# Designing a minibinder for a Bacillus cereus group protein

How can a small protein grip a surface where exposed backbone, greasy side chains and charges lie side by side? Each polar group it buries gives up water and needs a new partner, while each nonpolar patch needs a matching shape. Our target poses this problem: it is the group-specific protein of the Bacillus cereus group, or possibly one domain of it.

Target sequence: MSLQTTFKRVPIGELKVSSVRDAVIVTQHPWFMSLLKEHHLYFFNAELGAITPMQYLLFYETTKDENGVVNENPRHIAHWGKVKEIIYDVRPVDIIHIPELHSMTNELKYWNEIKTWKMNHIVLLEEIGEFKTPLPLEDSYQARYLVNKTTTFPKLRDANTIDKLYKEE

Starting binder, 81 residues: QPRKLFSRRPLGDGEVEVFLRYGEKKYFIGTIKKLSENNYRVTAMFFEDGKLVDALEATIPSLNDMQAAFNQARDIYYKDQ

A model of the two together, with the target as the first chain:
Amino acid sequence: MSLQTTFKRVPIGELKVSSVRDAVIVTQHPWFMSLLKEHHLYFFNAELGAITPMQYLLFYETTKDENGVVNENPRHIAHWGKVKEIIYDVRPVDIIHIPELHSMTNELKYWNEIKTWKMNHIVLLEEIGEFKTPLPLEDSYQARYLVNKTTTFPKLRDANTIDKLYKEE
Amino acid sequence: QPRKLFSRRPLGDGEVEVFLRYGEKKYFIGTIKKLSENNYRVTAMFFEDGKLVDALEATIPSLNDMQAAFNQARDIYYKDQ
């Protein structure tokens, strides 16, 4: 490790935890929508963005995946997920030791994708929800700029378009 | 032999609980709190017989340093044994 870190002992009785609800926008490709809904899983890799400590994910639906499959709500956020746990640096050989992933591997389409991994970060979701009115991205905005943008629940309540989650204020 | 994996459970307000996964077992090893941009507090926690017996705190500039920081804290703790 090139990092020089000085540790100090902490009085055990002073350890505290806070709670504030935050959300981050992540992309949802069509191929994995059933993974999200059926297995409460979401996959990241290191190349797609920073791993964040946010409690909620907002799933932005891309127009189509590499195979031409189209999302139901392209250019919208229609779903949110509450994060239970994020497991880092998972490789195919690790899956046998992660019981939360076993139901997914029984389905050939997911197994065929997983066995090609070099490494992925895996989000276990506690809860998945839908917005009654999906939030659109206006045509003048490009999706590549919204990935990993964060927002708060007050902004989410008031926004009628995706750009209002991170550009206002 | 299973690999050791790190995982996190977010608590909000830039704070997470950190776990070490080994096989099907999961061990709580401490917390990380974002203090500001590029500034994170790591609190490594050590247990004996299920009881918290020590905690080491430091700051790191990025979550990419998380695994190294916890490994360094473990090295410090076990060298003092």

All structures and outcomes here are computed, with each mutation's effect inferred from a predicted interface rather than measured.

The binder's first strand starts out paired with the target strand carrying I86 and Y88, while its fifth strand runs along the target's K8 to V10. Each round mutates the working design, meaning the best binder so far. Mutated residues always belong to the binder.

## Round 1: D13->P, R21->K, D54->E

Problem: Suppose D13->P, R21->K and D54->E are introduced. What happens to binding?

Solution: It is predicted to weaken greatly, so the starting design stays. Loop residue D13 hydrogen-bonds with the target's S18, V20 and D22. R21, in strand 2, forms salt bridges with target E85 and E100, as D54, in strand 5, does with target R9. The variant cannot be placed reliably. Proline's missing backbone NH or the altered reach of the charges could matter, but no mutation is isolated.

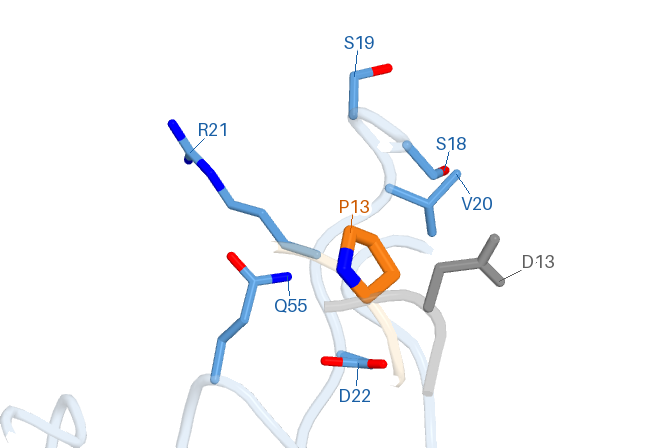
D13->P near target S18, V20 and D22, with the old side chain gray, the new one orange and target residues blue. Throughout, dashed lines are the polar contacts of just the one model drawn; a bond that most other predictions lack is treated as absent in the text.

## Round 2: R8->H

Problem: Is R8->H deleterious to binding?

Solution: No, it is predicted to be advantageous, and it enters the working design. In strand 1, R8 pairs its backbone with target I86 and both touches and hydrogen-bonds to target Y88. Histidine keeps all this and also packs against I86. A more compact side chain may suit this largely nonpolar spot.

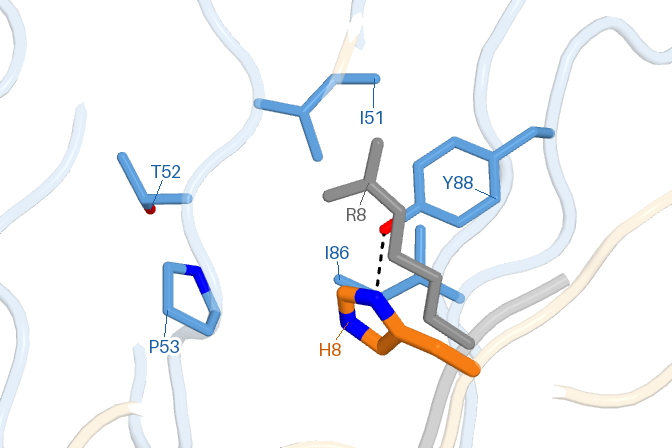
R8->H with target T52, I86 and Y88.

## Round 3: N64->R

Problem: Is the N64->R variant better, worse or the same as the working design?

Solution: About the same in the prediction, so it is set aside. N64, in the helix, only grazes target G49 to I51. Arginine reaches target E47 to form a salt bridge, but water may compete too well for these charges to leave a net gain.

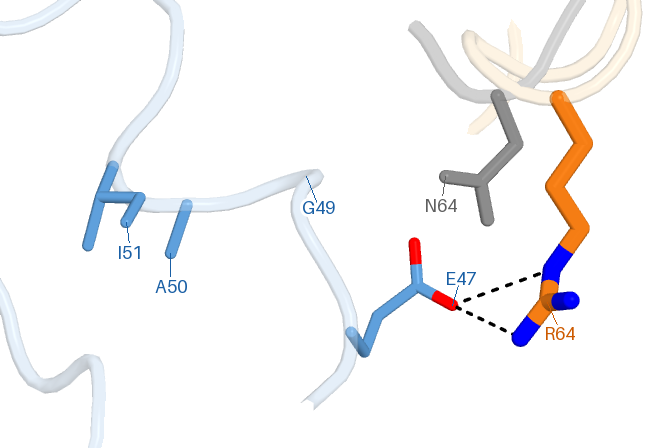
N64->R beside target E47, G49, A50 and I51.

## Round 4: P10->L, G12->S

Problem: Suppose we make P10->L and G12->S in strand 1. How does binding respond?

Solution: It is expected to weaken sharply, and both are dropped. P10 rests against target M54, Q55 and V83; leucine trades V83 for V20. G12 brushes target V20 and Q55, whereas serine has no lasting contact. The adjoining loop rearranges its contacts too. Proline's rigidity and glycine's flexibility may each help shape this stretch.

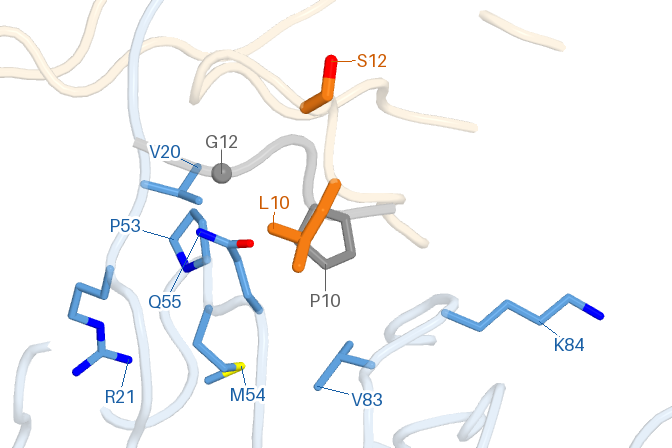
P10->L and G12->S near target V20, M54, Q55 and V83.

## Round 5: F6->D, L11->R, A58->Q

Problem: Are F6->D, L11->R and A58->Q deleterious together?

Solution: Yes, severely so in the prediction, and none is kept. In strand 1, F6 pairs its backbone with target Y88, and L11 grazes target V20 and Q55. A58, in strand 5, lies against target F7. No dependable complex emerges for the variant. Replacing nonpolar residues with polar ones may unsettle these strands; aspartate in particular is a poor strand former.

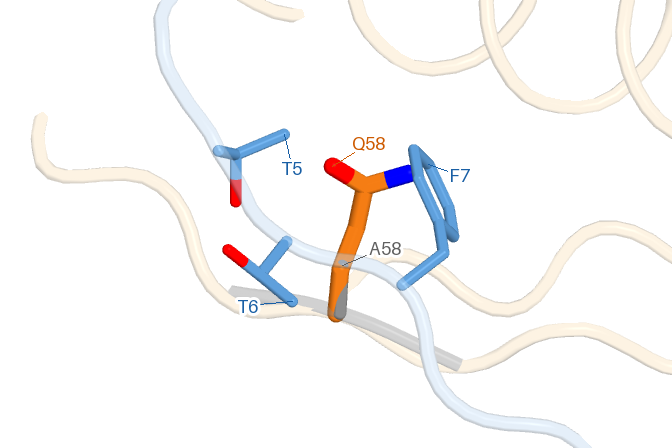
A58->Q near target T5, T6 and F7, with the variant overlaid on the earlier design's pose.

## Round 6: R74->I

Problem: How does R74->I compare with the working design: better, worse or the same?

Solution: The same, near enough, in predicted binding, so R74 stays. Neither side chain at this helix position keeps contact with the target, which probably explains why removing the charge matters little.

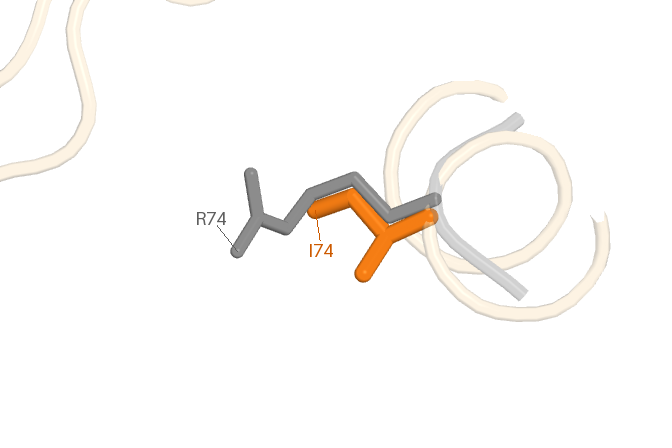
R74->I, with no target residue close enough to draw.

## Round 7: P2->A, P10->Q, D13->A

Problem: Suppose the binder takes P2->A, P10->Q and D13->A. What becomes of binding?

Solution: It likely weakens a great deal, so the working design stands. A2, in the opening loop, still touches target H97. A13 makes backbone hydrogen bonds to target V20 and D22, where D13 leans on V20. Q10 hydrogen-bonds to the backbone of target M54 but, like leucine earlier, loses V83. That shared loss casts suspicion on replacing P10, though it never changes alone.

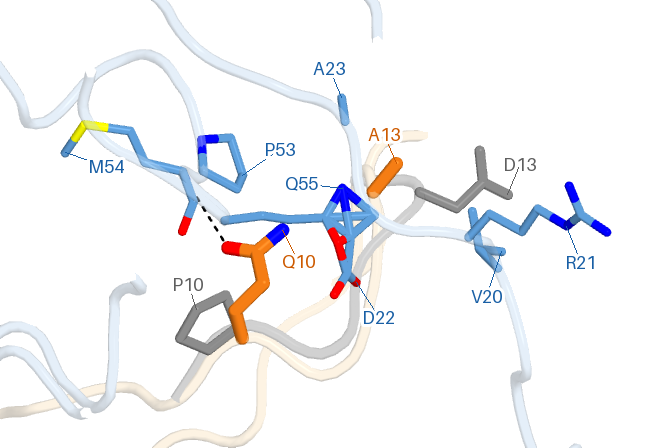
P10->Q and D13->A near target V20, D22, P53, M54 and Q55.

## Round 8: D13->E

Problem: Is D13->E deleterious?

Solution: No, it is predicted to be neutral, and D13 stays. The longer glutamate keeps the contact with target V20 and hydrogen-bonds to target S18 and the V20 backbone. These bonds may merely replace ones made with water.

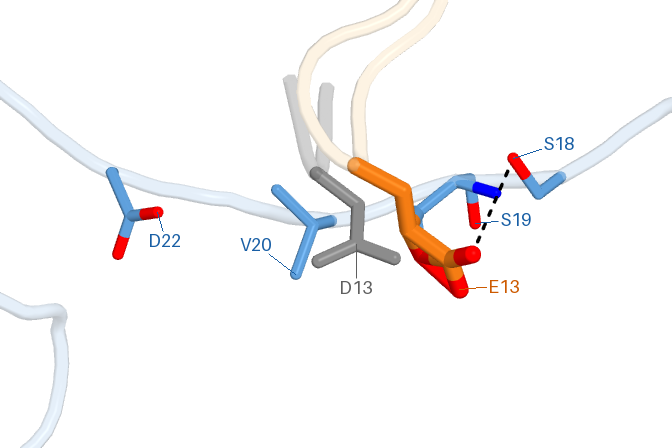
D13->E beside target S18, V20 and D22.

## Round 9: E57->R, A58->L

Problem: Is the variant with E57->R and A58->L better, worse or the same?

Solution: About the same in computed binding, so neither is adopted. In strand 5, R57 preserves E57's backbone pairing with target K8 and packing against target V10, neither of which requires a negative charge. L58 adds target T6 to alanine's contact with F7, but losses elsewhere, including binder D80's salt bridge to target R9, may offset that.

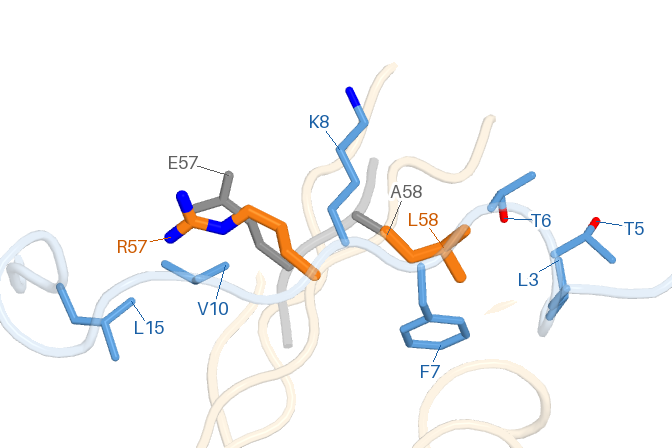
E57->R and A58->L along target T6, F7, K8 and V10.

## Round 10: H8->T, Q67->M

Problem: Suppose H8->T and Q67->M are introduced. What happens to binding?

Solution: It likely improves, and both join the working design. Threonine, a good strand former, keeps the backbone pairing with target I86 and the hydrogen bond to Y88, and now packs against target T52 and Y88 rather than I86 and Y88. In the helix, Q67's hydrogen bond to target D89 gives way to methionine lying against Y88. Binder V16 and L63 also gain contacts with target T52 and L48, respectively. Snugger packing may explain the gain, though neither mutation can claim it alone.

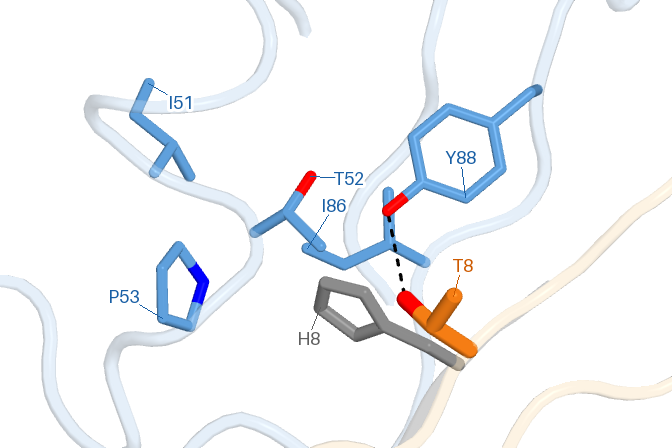
H8->T with target T52, I86 and Y88.

## Round 11: F47->L, N64->D, A73->L

Problem: Is the combination of F47->L, N64->D and A73->L deleterious?

Solution: No, it is predicted to be advantageous, and all three carry forward. Position 47, in strand 4, has no persistent target contact before or after. In the helix, D64 loses asparagine's hydrogen bond to the backbone of target L48, and L73 loses alanine's contact with target F7. The contacts do not explain this improvement.

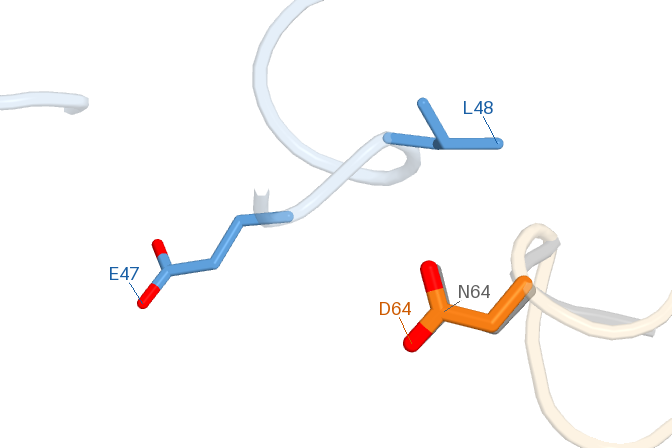
N64->D beside target E47 and L48.

## Round 12: V53->L, E57->F

Problem: Does pairing V53->L with E57->F make the binder better, worse or the same?

Solution: Far worse, by prediction, so both are discarded. Position 53, in strand 5, stays clear of the target. E57 packs against target K8, but phenylalanine finds no stable partner. The binder shifts, and its M66 and M67 lose contacts with target Y88 and D89, respectively. The ring may fit poorly along this strand.

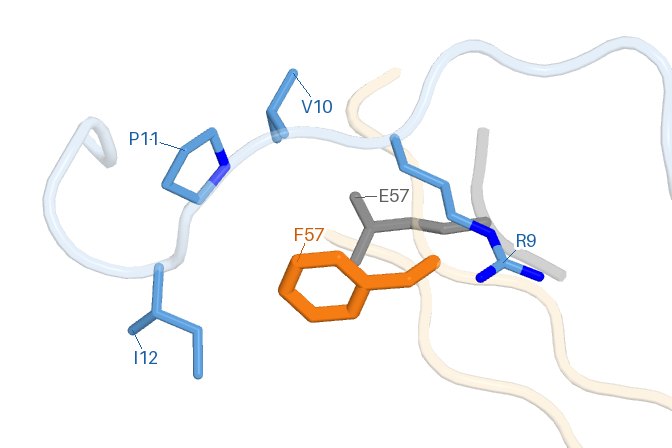
E57->F near target R9, V10, P11 and I12, with the old binder overlaid on the new pose.

## Round 13: M66->F

Problem: Suppose M66->F is made in the helix. How does binding change?

Solution: Probably very little, so M66 remains. Methionine packs against target Y88; phenylalanine does too, and also reaches target L48. Either nonpolar side chain seems to cover this patch adequately.

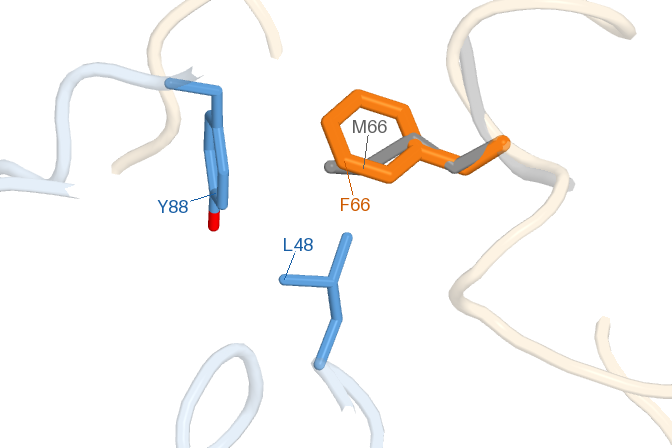
M66->F with target L48 and Y88.

## Round 14: Q81->R

Problem: Is Q81->R deleterious?

Solution: No, it is expected to be neutral, and Q81 stays. Neither residue at the binder's C-terminus settles against the target, so the added charge presumably stays in water.

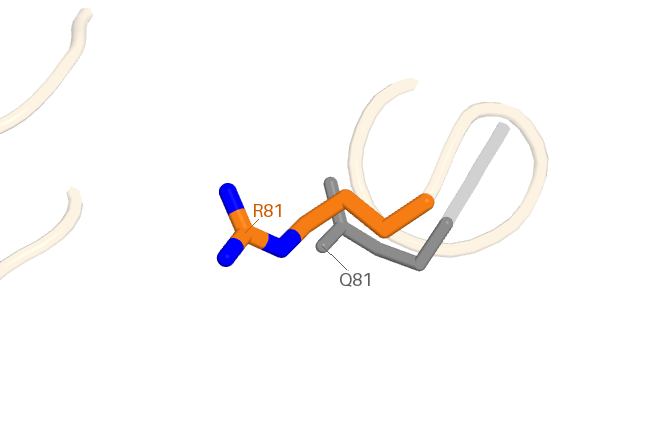
Q81->R, with no target residue within drawing range.

## Round 15: D54->W

Problem: Is the D54->W variant better, worse or the same as the working design?

Solution: About the same in the prediction, and it is not adopted. D54's salt bridge to target R9 disappears, tryptophan makes no lasting contact, and the binder shifts. That bridge therefore appears dispensable, at least in this design.

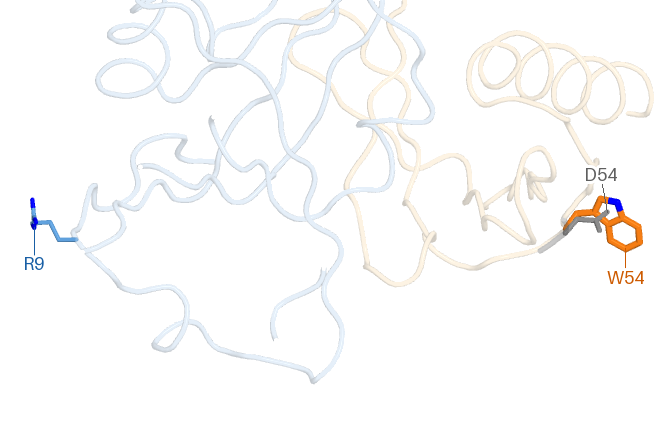
D54->W near target R9.

## Round 16: V53->I, E57->Y

Problem: Suppose we introduce V53->I and E57->Y. What happens to binding?

Solution: It probably weakens, and the working design stands. Position 53 again stays off the target, while tyrosine loses E57's contact with target K8. The binder shifts, parting its L63 from target L48 and G49, and its M67 from target Y88. Since arginine was tolerated at 57, ring shape is a likelier cause than lost negative charge, although both aromatic variants also alter V53.

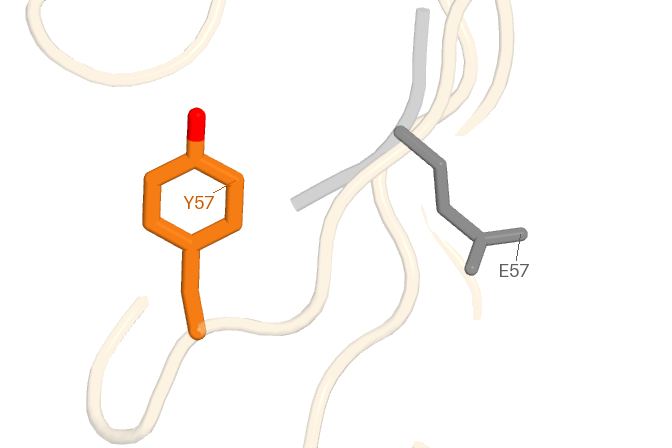
E57->Y, with the old binder overlaid on the new pose and no target residue close enough to draw.

## What this target wants

The best design comes from round 11 and carries R8->T, F47->L, N64->D, Q67->M and A73->L. It is predicted to bind far better than the start, with a confidently modelled interface.

Final sequence: QPRKLFSTRPLGDGEVEVFLRYGEKKYFIGTIKKLSENNYRVTAMFLEDGKLVDALEATIPSLDDMMAAFNQLRDIYYKDQ

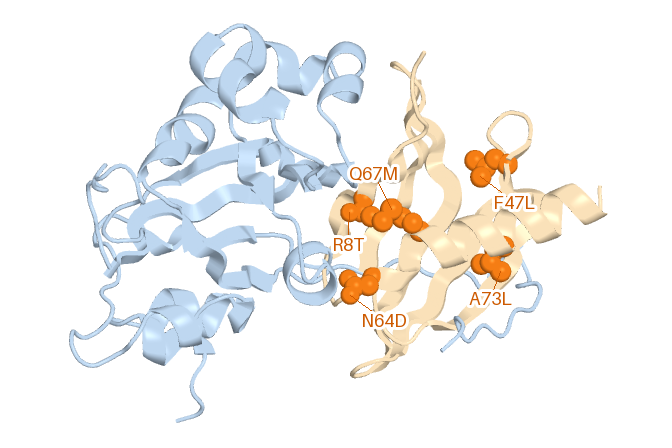
The final complex, with the target pale blue, the binder pale orange and side chains that differ from the start as orange spheres.

The predictions favor a binder whose first strand pairs, through F6 and T8, with the target's Y88 and I86. At position 8 they prefer a compact side chain that can both pack and hydrogen-bond. They also favor nonpolar helix residues at 63, 66 and 67, covering target L48, T52 and Y88, and keeping P10 against target M54, Q55 and V83.

Binder R3 forms a salt bridge with target D94, and binder R21 and K26 with target E85, throughout the comparison of start and finish, though none is tested alone. Adding a bridge at 64 or removing one at 54 makes little predicted difference, as do the changes away from the target at 74 and 81.

The predictions argue against replacing P10, putting aromatics at 57, and crowding charges into the first strand's nonpolar positions. Each warning rests on combined mutations, so the individual culprits remain uncertain.